The target is the flagellar protein FliT from Paenibacillus.

Target sequence: MHDLTLLLSRLRDLTVTIVENIDKVTYEKLETFVEERDELCADLINKSKLSGGLNEEQKASLKWILSQDQTILKKMEHYRDEASDWLLRNQQNKSRKLAYNAEYDYESMFIDFKK

Starting minibinder sequence: RRRRRRDDDLDDDEDDDDDDDDDDERRRRRIYLRIYNLFYAYAAYAARAAAANDDDDDLLHVLSFFPHLL

Predicted structure:
């Protein structure tokens, strides 16, 4: 009842904070946001079962919160793309480095045995 | 030696940090796995949420798929 409205208000505030600052949001803040929203969502589900569901105002509030998901997902996608770019470049550099070192090791096999 | 070197002039100082590179790479790989997991979990949830906007049971059911990060 008022607990559902409070939970939705906290979910809305959390969402507004992330979306208003989306350009500056770090990956770590996205993790924290997901953790906090997960807790509030679990509470909302439990309280809603006890109250018999959401009224029309509460449903509209939740729909708005869900409508922001694509904005948040796009930021997560940005970080996923950066990670993918780094992994590809790092693999290419390792492959070139290994091929070069293999040629070098063939010529210098008689150097010391230290590891 | 001139600073506009060809590839065969990459000779010595960069080899000194191989151990640091391995540790940094492991650390970055762990971070990137977390980034991947977060994105794909959120994407799956968000697709369900986009489909469910009109129904109370769908809205609450969708929240049960929200990612749990531990």
């Amino acid at each position: 009842m008022h607990d559902l409205t409070l939970l939705l208000s906290r979910l809305r505030d959390l969402t507004v904070t992330i979306v208003e600052n989306i350009d500056k949001v770090t990956y770590e803040k996205l993790e924290t946001f997901v953790e906090e929203r997960d807790e509030l969502c679990a509470d909302l589900i439990n309280k809603s079962k006890l109250s018999g569901g959401l009224n029309e105002e509460q449903k509209a509030s939740l729909k708005w919160i869900l409508s922001q998901d694509q904005t948040i997902l796009k930021k997560m996608e940005h970080y996923r793309d950066e990670a993918s770019d780094w992994l590809l470049r790092n693999q290419q550099n390792k492959s070139r480095k290994l091929a070069y070192n293999a040629e070098y090791d063939y010529e210098s096999m008689f150097i010391d045995f230290k590891k | 030696r001139r600073r506009r070197r060809r590839d065969d002039d990459l000779d010595d100082d960069e080899d000194d940090d191989d151990d640091d590179d391995d540790d940094d790479e492991r650390r970055r790989r762990r971070i990137y796995l977390r980034i991947y997991n977060l994105f794909y979990a959120y994407a799956a949830y968000a697709a369900r949420a986009a489909a469910a906007n009109d129904d109370d049971d769908d809205l609450l059911h969708v929240l049960s798929f929200f990612p749990h990060l531990l």

Every structure and binding outcome described here comes from computational prediction, not measurement.

## Mutant 1: E25H, R29Y, Y32M

The E25H/R29Y/Y32M mutant is predicted to bind about as well as the starting design, which remains the current lead. In the binder's first helix, H25 keeps the hydrogen bond to target N90 but gives up the salt bridge to K94. Y29 removes a positive charge from beside that lysine and rests on target L87, while M32 covers target A83, W86 and L87 as the tyrosine does. Gains and losses may cancel.

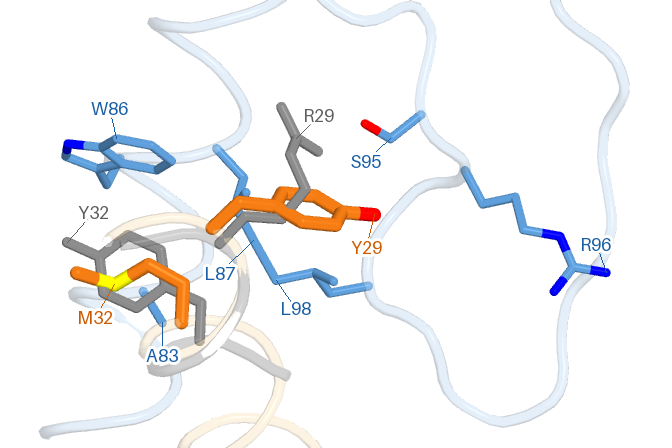
Y32M and R29Y near target A83, W86 and L87, with old side chains in gray, new ones in orange and target residues in blue. Dashes in these pictures mark polar contacts in a single prediction; only those that persist from model to model count as bonds in the text.

## Mutant 2: L38I, Y45I, D56Q

When L38I, Y45I and D56Q are introduced, predicted binding declines sharply, and no reliable complex emerges. In the current lead, binder L38 lies against target L30, V34 and M76, binder Y45 hydrogen-bonds to target R37 and D69, and binder D56, in the second helix, pairs with target K59. The swaps remove a hydroxyl and a charge and reshape a nonpolar contact; any of these could matter.

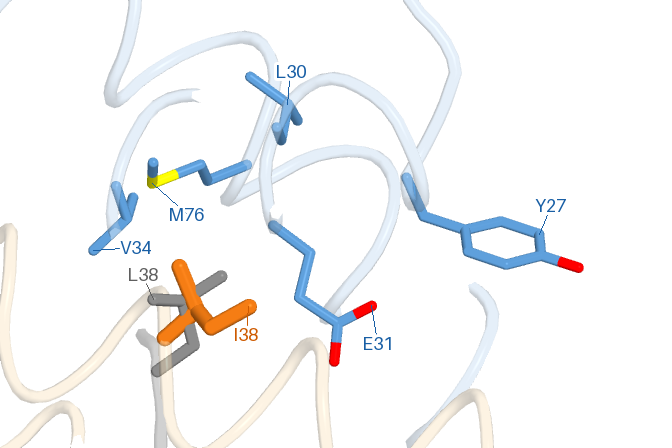
L38I beside target L30, V34 and M76.

## Mutant 3: Y40D, A46V, H68P

Y40D, A46V and H68P render the binder less potent in the model. V46 fits more closely against target D69 and L73 than alanine does. However, D40 loses the tyrosine's hydrogen bond to target R80, and P68, in the binder's C-terminal loop, loses the histidine's bond to target D38. These losses plausibly outweigh the added packing.

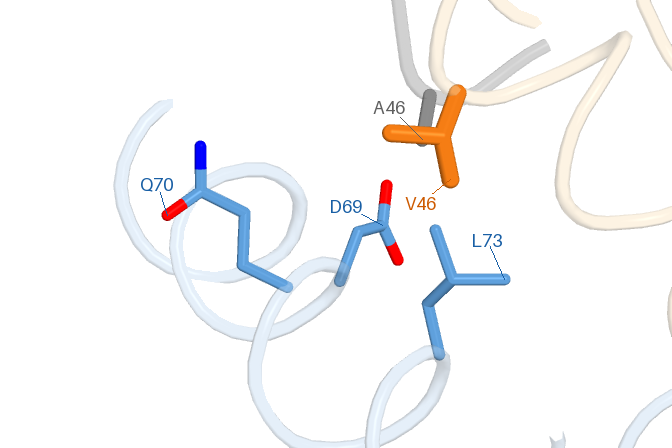
A46V beside target D69, Q70 and L73.

## Mutant 4: L38M, F39G, Y45F

Modelling L38M, F39G and Y45F suggests much poorer binding, with no dependable placement on the target. Binder F39 normally spans target L73, M76, E77 and R80; glycine removes that surface and tends to destabilize helices. Y45F keeps the ring but deletes the hydrogen-bonding hydroxyl, and L38M adds flexibility at a nonpolar contact. Their separate costs are unknown.

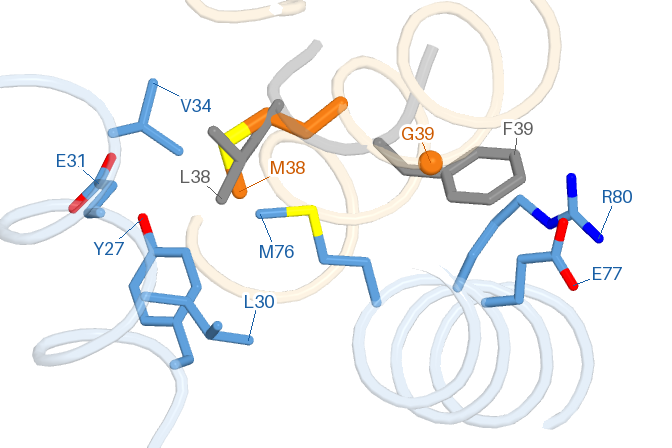
L38M and F39G near target V34, M76, E77 and R80.

## Mutant 5: R28F, R29E, D56E

With R28F, R29E and D56E, computed affinity is seemingly about the same as that of the current lead, which stays in place. Binder F28 takes over the arginine's contact with target W86. E29 replaces a repulsion from target K94 with a salt bridge, hydrogen-bonds to N90 and lies against W86. Binder E56 pairs with target K63 instead of K59, but also approaches the target's own E56. More attractive contacts need not add up to a predicted gain.

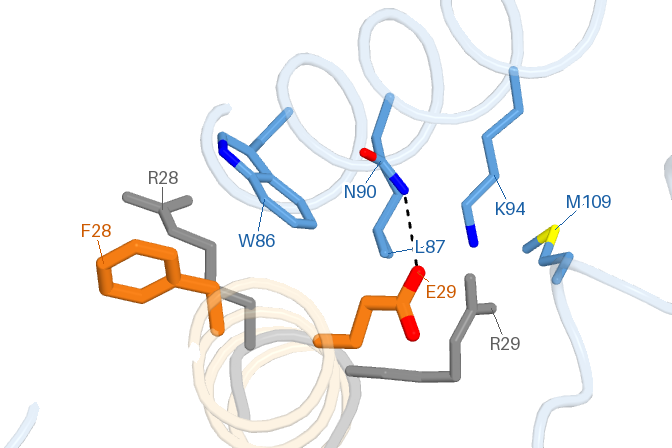
R29E and R28F near target W86, N90 and K94.

## Mutant 6: E25V, R28M, I31Y

Relative to the current lead, E25V, R28M and I31Y make the predicted interaction stronger, and all three are carried forward. Where binder I31 only grazes target Y27, the longer Y31 forms a hydrogen bond to target E28. M28 keeps the contact with target W86 through an uncharged side chain suited to an aromatic face. V25 surrenders the bonds to target N90 and K94, which therefore seem dispensable. Binder R29, L33 and I35 also gain packing, although other small contacts lapse. No single swap can be credited.

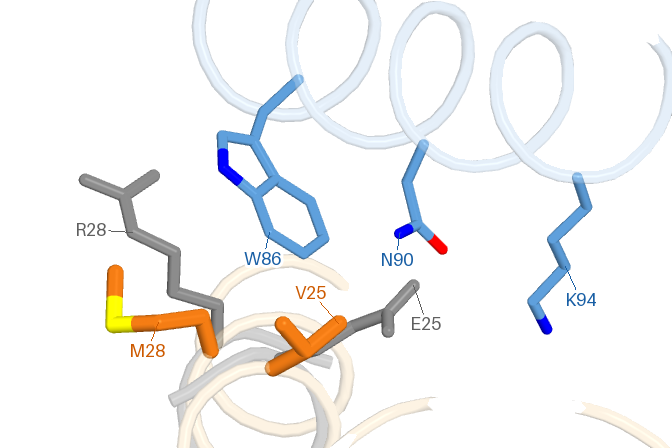
E25V and R28M near target W86, N90 and K94.

## Mutant 7: A46V, A49V, L59Q

The A46V/A49V/L59Q mutant is expected to bind far less avidly than the current lead. The binder shifts: V49 reaches target C41 and L62, V46 makes only glancing contact, and Q59 loses the leucine's packing on target K63. Larger side chains in place of the alanines may displace the first helix, while glutamine offers a poorer surface for the lysine's hydrocarbon stem.

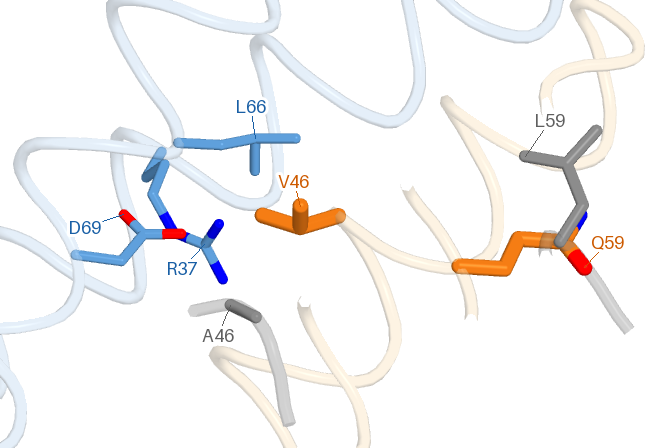
L59Q and A46V, shown with target R37, L66 and D69.

## Mutant 8: V25F, R29F, Y42L

When V25F, R29F and Y42L enter the current lead, modelled binding falls steeply and the binder's position becomes uncertain. Binder Y42 ordinarily sits among target V34, I72, L73 and M76 and hydrogen-bonds to R37 and D69. Leucine preserves the nonpolar character but lacks the reach and the hydroxyl. This is the likeliest cause, although the new phenylalanines near target W86 cannot be excluded.

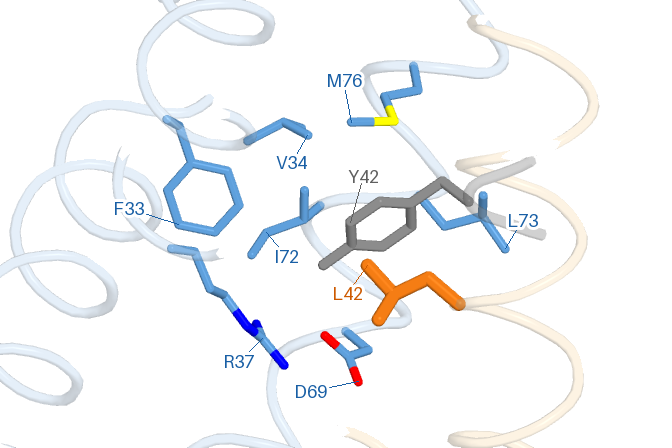
Y42L among target V34, R37, D69, L73 and M76.

## Mutant 9: L38Y, A43I, L63M

L38Y, A43I and L63M render the binder far less potent by prediction, leaving no credible pose. Each alters a nonpolar contact: binder L38 with target Y27, V34 and M76, binder A43 with target L73, and binder L63 with target C41, I45 and L62. The bulkier residues at 38 and 43 may crowd the interface, so hydrophobicity alone seems insufficient.

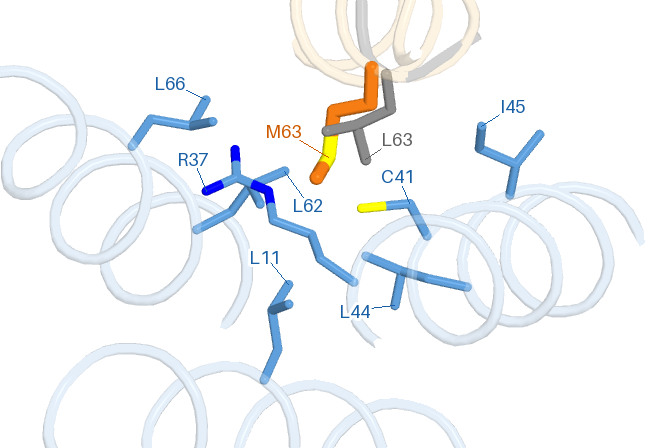
L63M near target C41, I45 and L62.

## Mutant 10: Y42Q, Y45K, L60D

Modelling Y42Q, Y45K and L60D points to much weaker binding, without a well-defined complex. Both binder tyrosines that bond to target R37 and D69 disappear. Lysine could pair with D69, but would bring positive charge near R37. Aspartate also introduces charge where binder L60 rests on target S48 and L54. Polar replacements probably cannot reproduce this packing.

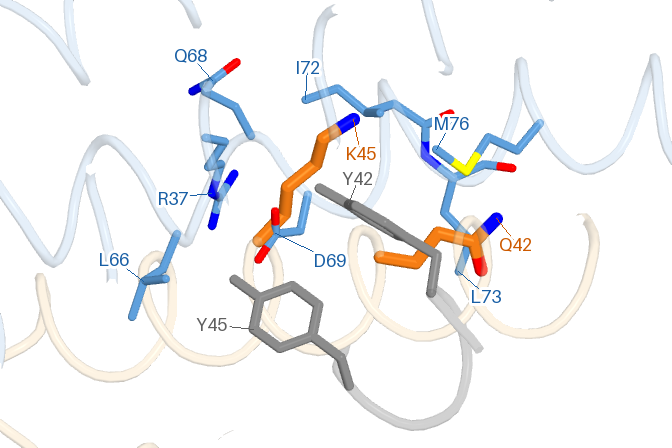
Y42Q and Y45K near target R37, D69 and L73.

## Mutant 11: D17E, V25Y, Y45S

With D17E, V25Y and Y45S, predicted affinity is seemingly lower than that of the current lead, and the binder adopts a different pose. S45 still hydrogen-bonds to target R37 and now touches C41, but loses D69. Y25 gains contact with target L87, while binder loop residue 17 remains marginal. Serine may be too short to bridge R37 and D69 as tyrosine does.

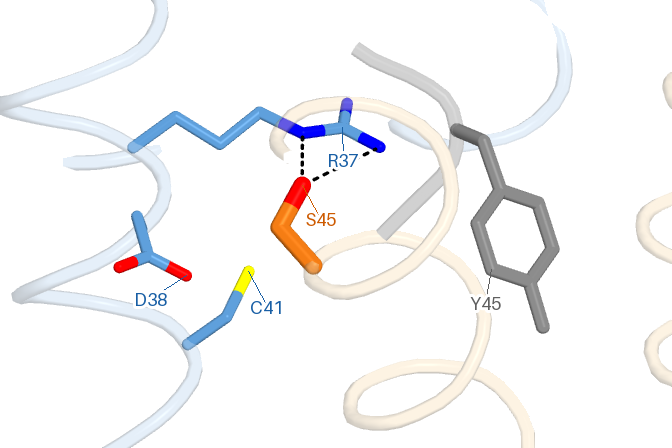
Y45S near target R37, D38 and C41.

## Mutant 12: L38H, F39K, Y40E

Relative to the current lead, L38H, F39K and Y40E make the computed interaction much weaker, and no trustworthy arrangement is found. Binder L38 and F39 normally cover the nonpolar surface around target M76, and Y40 bonds to target R80. Although the new charges could in principle complement target E77 and R80, they probably cannot repay the lost hydrophobic burial.

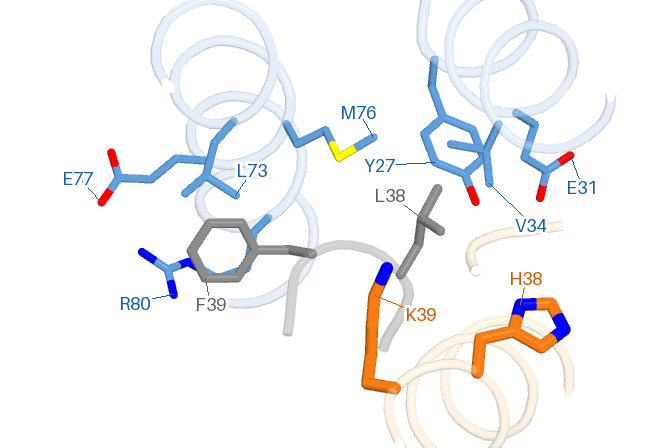
F39K and L38H near target V34, M76, E77 and R80.

## Mutant 13: D56E, L63G, L69M

The D56E/L63G/L69M mutant is predicted to bind far less avidly, with its placement unresolved. Glycine removes the binder side chain that covers target C41, I45 and L62, and may loosen the second helix. Binder L69, which lies on target E31, V34 and E35, changes more conservatively. Since D56E appears without net harm in mutant 5, L63G is the main suspect.

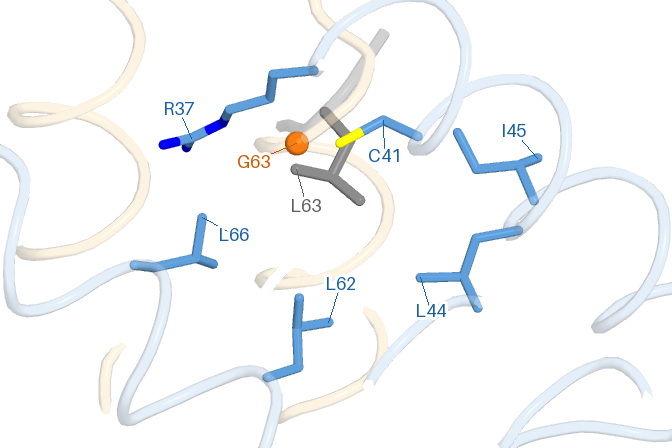
L63G near target C41, I45 and L62.

## Mutant 14: D19A, F39Y, F66Y

When D19A, F39Y and F66Y are introduced, predicted binding holds roughly steady, and the current lead is kept. Binder residue 19 has no persistent contact in either form. Y39 retains target L73, M76, E77 and R80, and Y66 retains target V34, R37 and D38. Both sites apparently accept a hydroxyl on the ring, perhaps because they border charged residues.

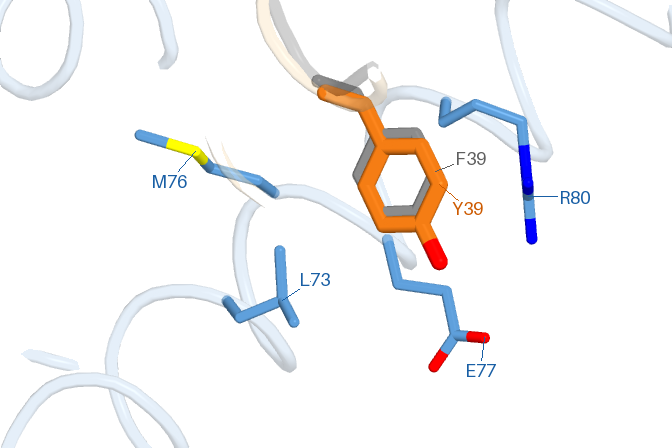
F39Y beside target L73, M76, E77 and R80.

## Mutant 15: F39S, L60Q, L63Y

F39S, L60Q and L63Y render the binder much less potent in the model, and it shifts on the target. S39 retains only target M76, while Q60 and Y63 lose the leucines' contacts around target S48 and I45. A new salt bridge from binder D22 to target K94 does not compensate. Serine is probably too small, glutamine too polar and tyrosine too large, though these effects are not separated.

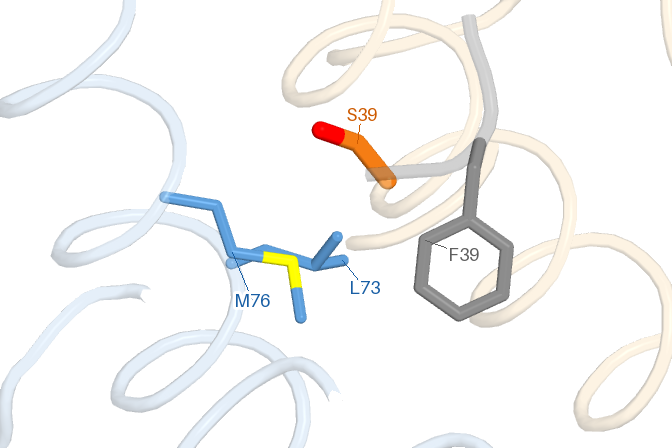
F39S near target L73 and M76.

## Mutant 16: D19E, D20H, Y45L

Modelling D19E, D20H and Y45L suggests far poorer binding. L45 makes no lasting contact where tyrosine bonds to target R37 and D69, and binder H68 also loses target D38. In the binder's acidic loop, H20 forfeits a salt bridge to target K97, while E19 stays out of contact. Leucine appears ill suited to the charged pair, although the lost salt bridge may contribute.

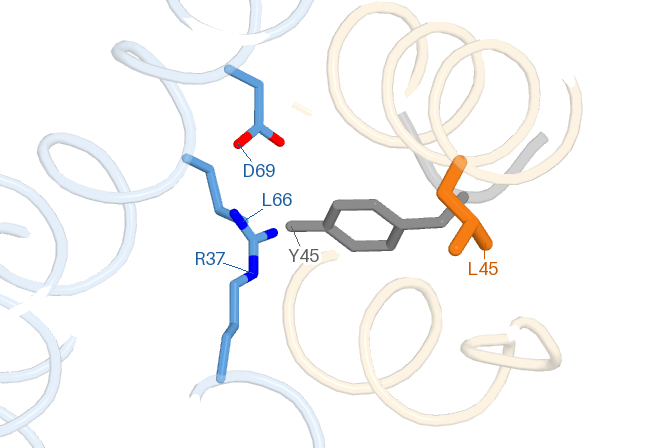
Y45L near target R37, L66 and D69.

## Mutant 17: I35L, A46S, D56S

With I35L, A46S and D56S, modelled affinity is seemingly far lower, and no convincing complex forms. Binder I35 normally fits against target Y27, Y79 and A83, where leucine's different branching might matter. Binder A46 only brushes the target and D56 rests on target K59; serines there could weaken the helices. The contacts do not readily explain so large a decline.

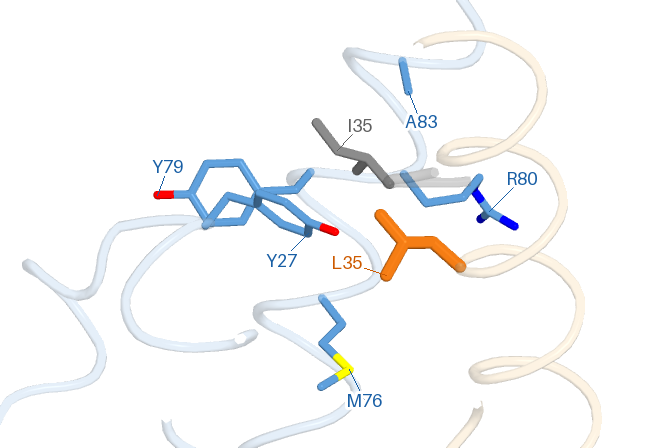
I35L beside target Y27, Y79 and A83.

## Mutant 18: Y42D, L60I, F66Y

Relative to the current lead, Y42D, L60I and F66Y make the predicted interaction much weaker, with no stable placement. Aspartate removes the binder ring lying against target L73 and M76 and would put negative charge near target D69. F66Y is tolerated in mutant 14, and L60I preserves nonpolar character near target L54, so Y42D is the probable cause.

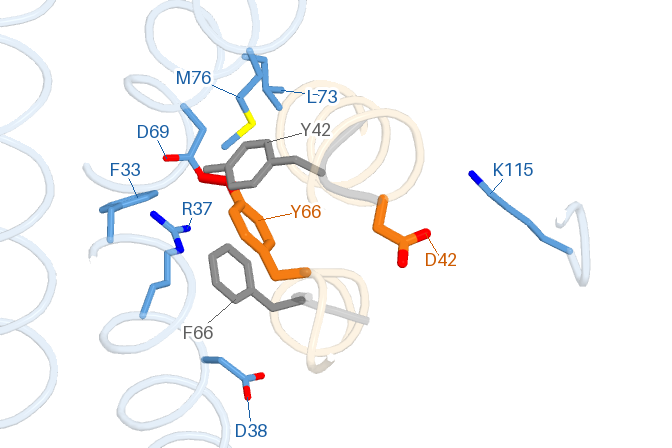
Y42D and F66Y near target R37, D38, D69 and M76.

## Mutant 19: F39Y, D56V, S64E

The F39Y/D56V/S64E mutant is predicted to bind more avidly than the current lead and replaces it. Y39 preserves the phenylalanine's contacts, and E64, like the serine, scarcely reaches target I45. V56 keeps target K59 and adds nonpolar packing on target L54, while the binder's D54 gains a backbone hydrogen bond to K59. Because F39Y brings no evident gain in mutant 14, improved seating around V56 is a plausible explanation, though unproven.

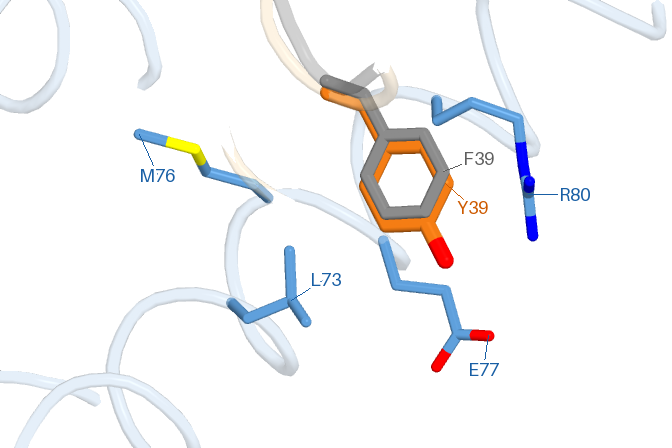
F39Y against target L73, M76, E77 and R80.

## The resulting design

Mutant 19 is the best design overall, with a confidently predicted interface. It carries E25V, R28M, I31Y, F39Y, D56V and S64E.

Final sequence: RRRRRRDDDLDDDEDDDDDDDDDDVRRMRRYYLRIYNLYYAYAAYAARAAAANDDVDDLLHVLEFFPHLL

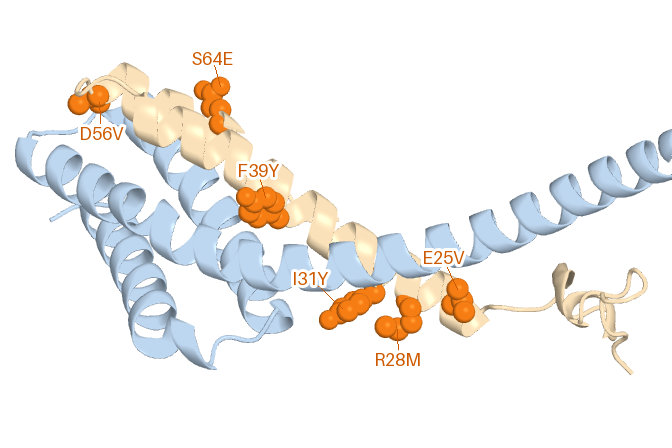
The whole final complex, with the target in pale blue, the binder in pale orange and side chains that differ from the start as orange spheres.

## What FliT wants from a binder

Because swaps come in groups, preferences at individual positions are inferences. The predictions favor a first helix that covers the target surface around V34, L73 and M76 with leucine at binder position 38, phenylalanine or tyrosine at 39, and tyrosine at 42. Binder Y42 and Y45 combine packing with hydrogen bonds at the target's R37 and D69 pair, and every mutant replacing either fares worse. Binder I35 and the small A43 and A46 are best retained, as are Y40 and H68, which bond to target R80 and D38.

In the second helix, the predictions favor leucines at binder positions 59, 60 and 63, facing the target surface around I45, L54, L62 and K63. An aromatic ring at 66 covers target V34, R37 and D38. The edges allow more variation: the improved designs include binder M28 against target W86, Y31 bonded to target E28, and V56 against target L54.

The changes to avoid are glycine, small polar residues or charges at the main packing positions, and extra bulk where the fit is already close. Even conservative nonpolar swaps there deserve caution, and in these predictions new peripheral salt bridges do not make up for lost central packing.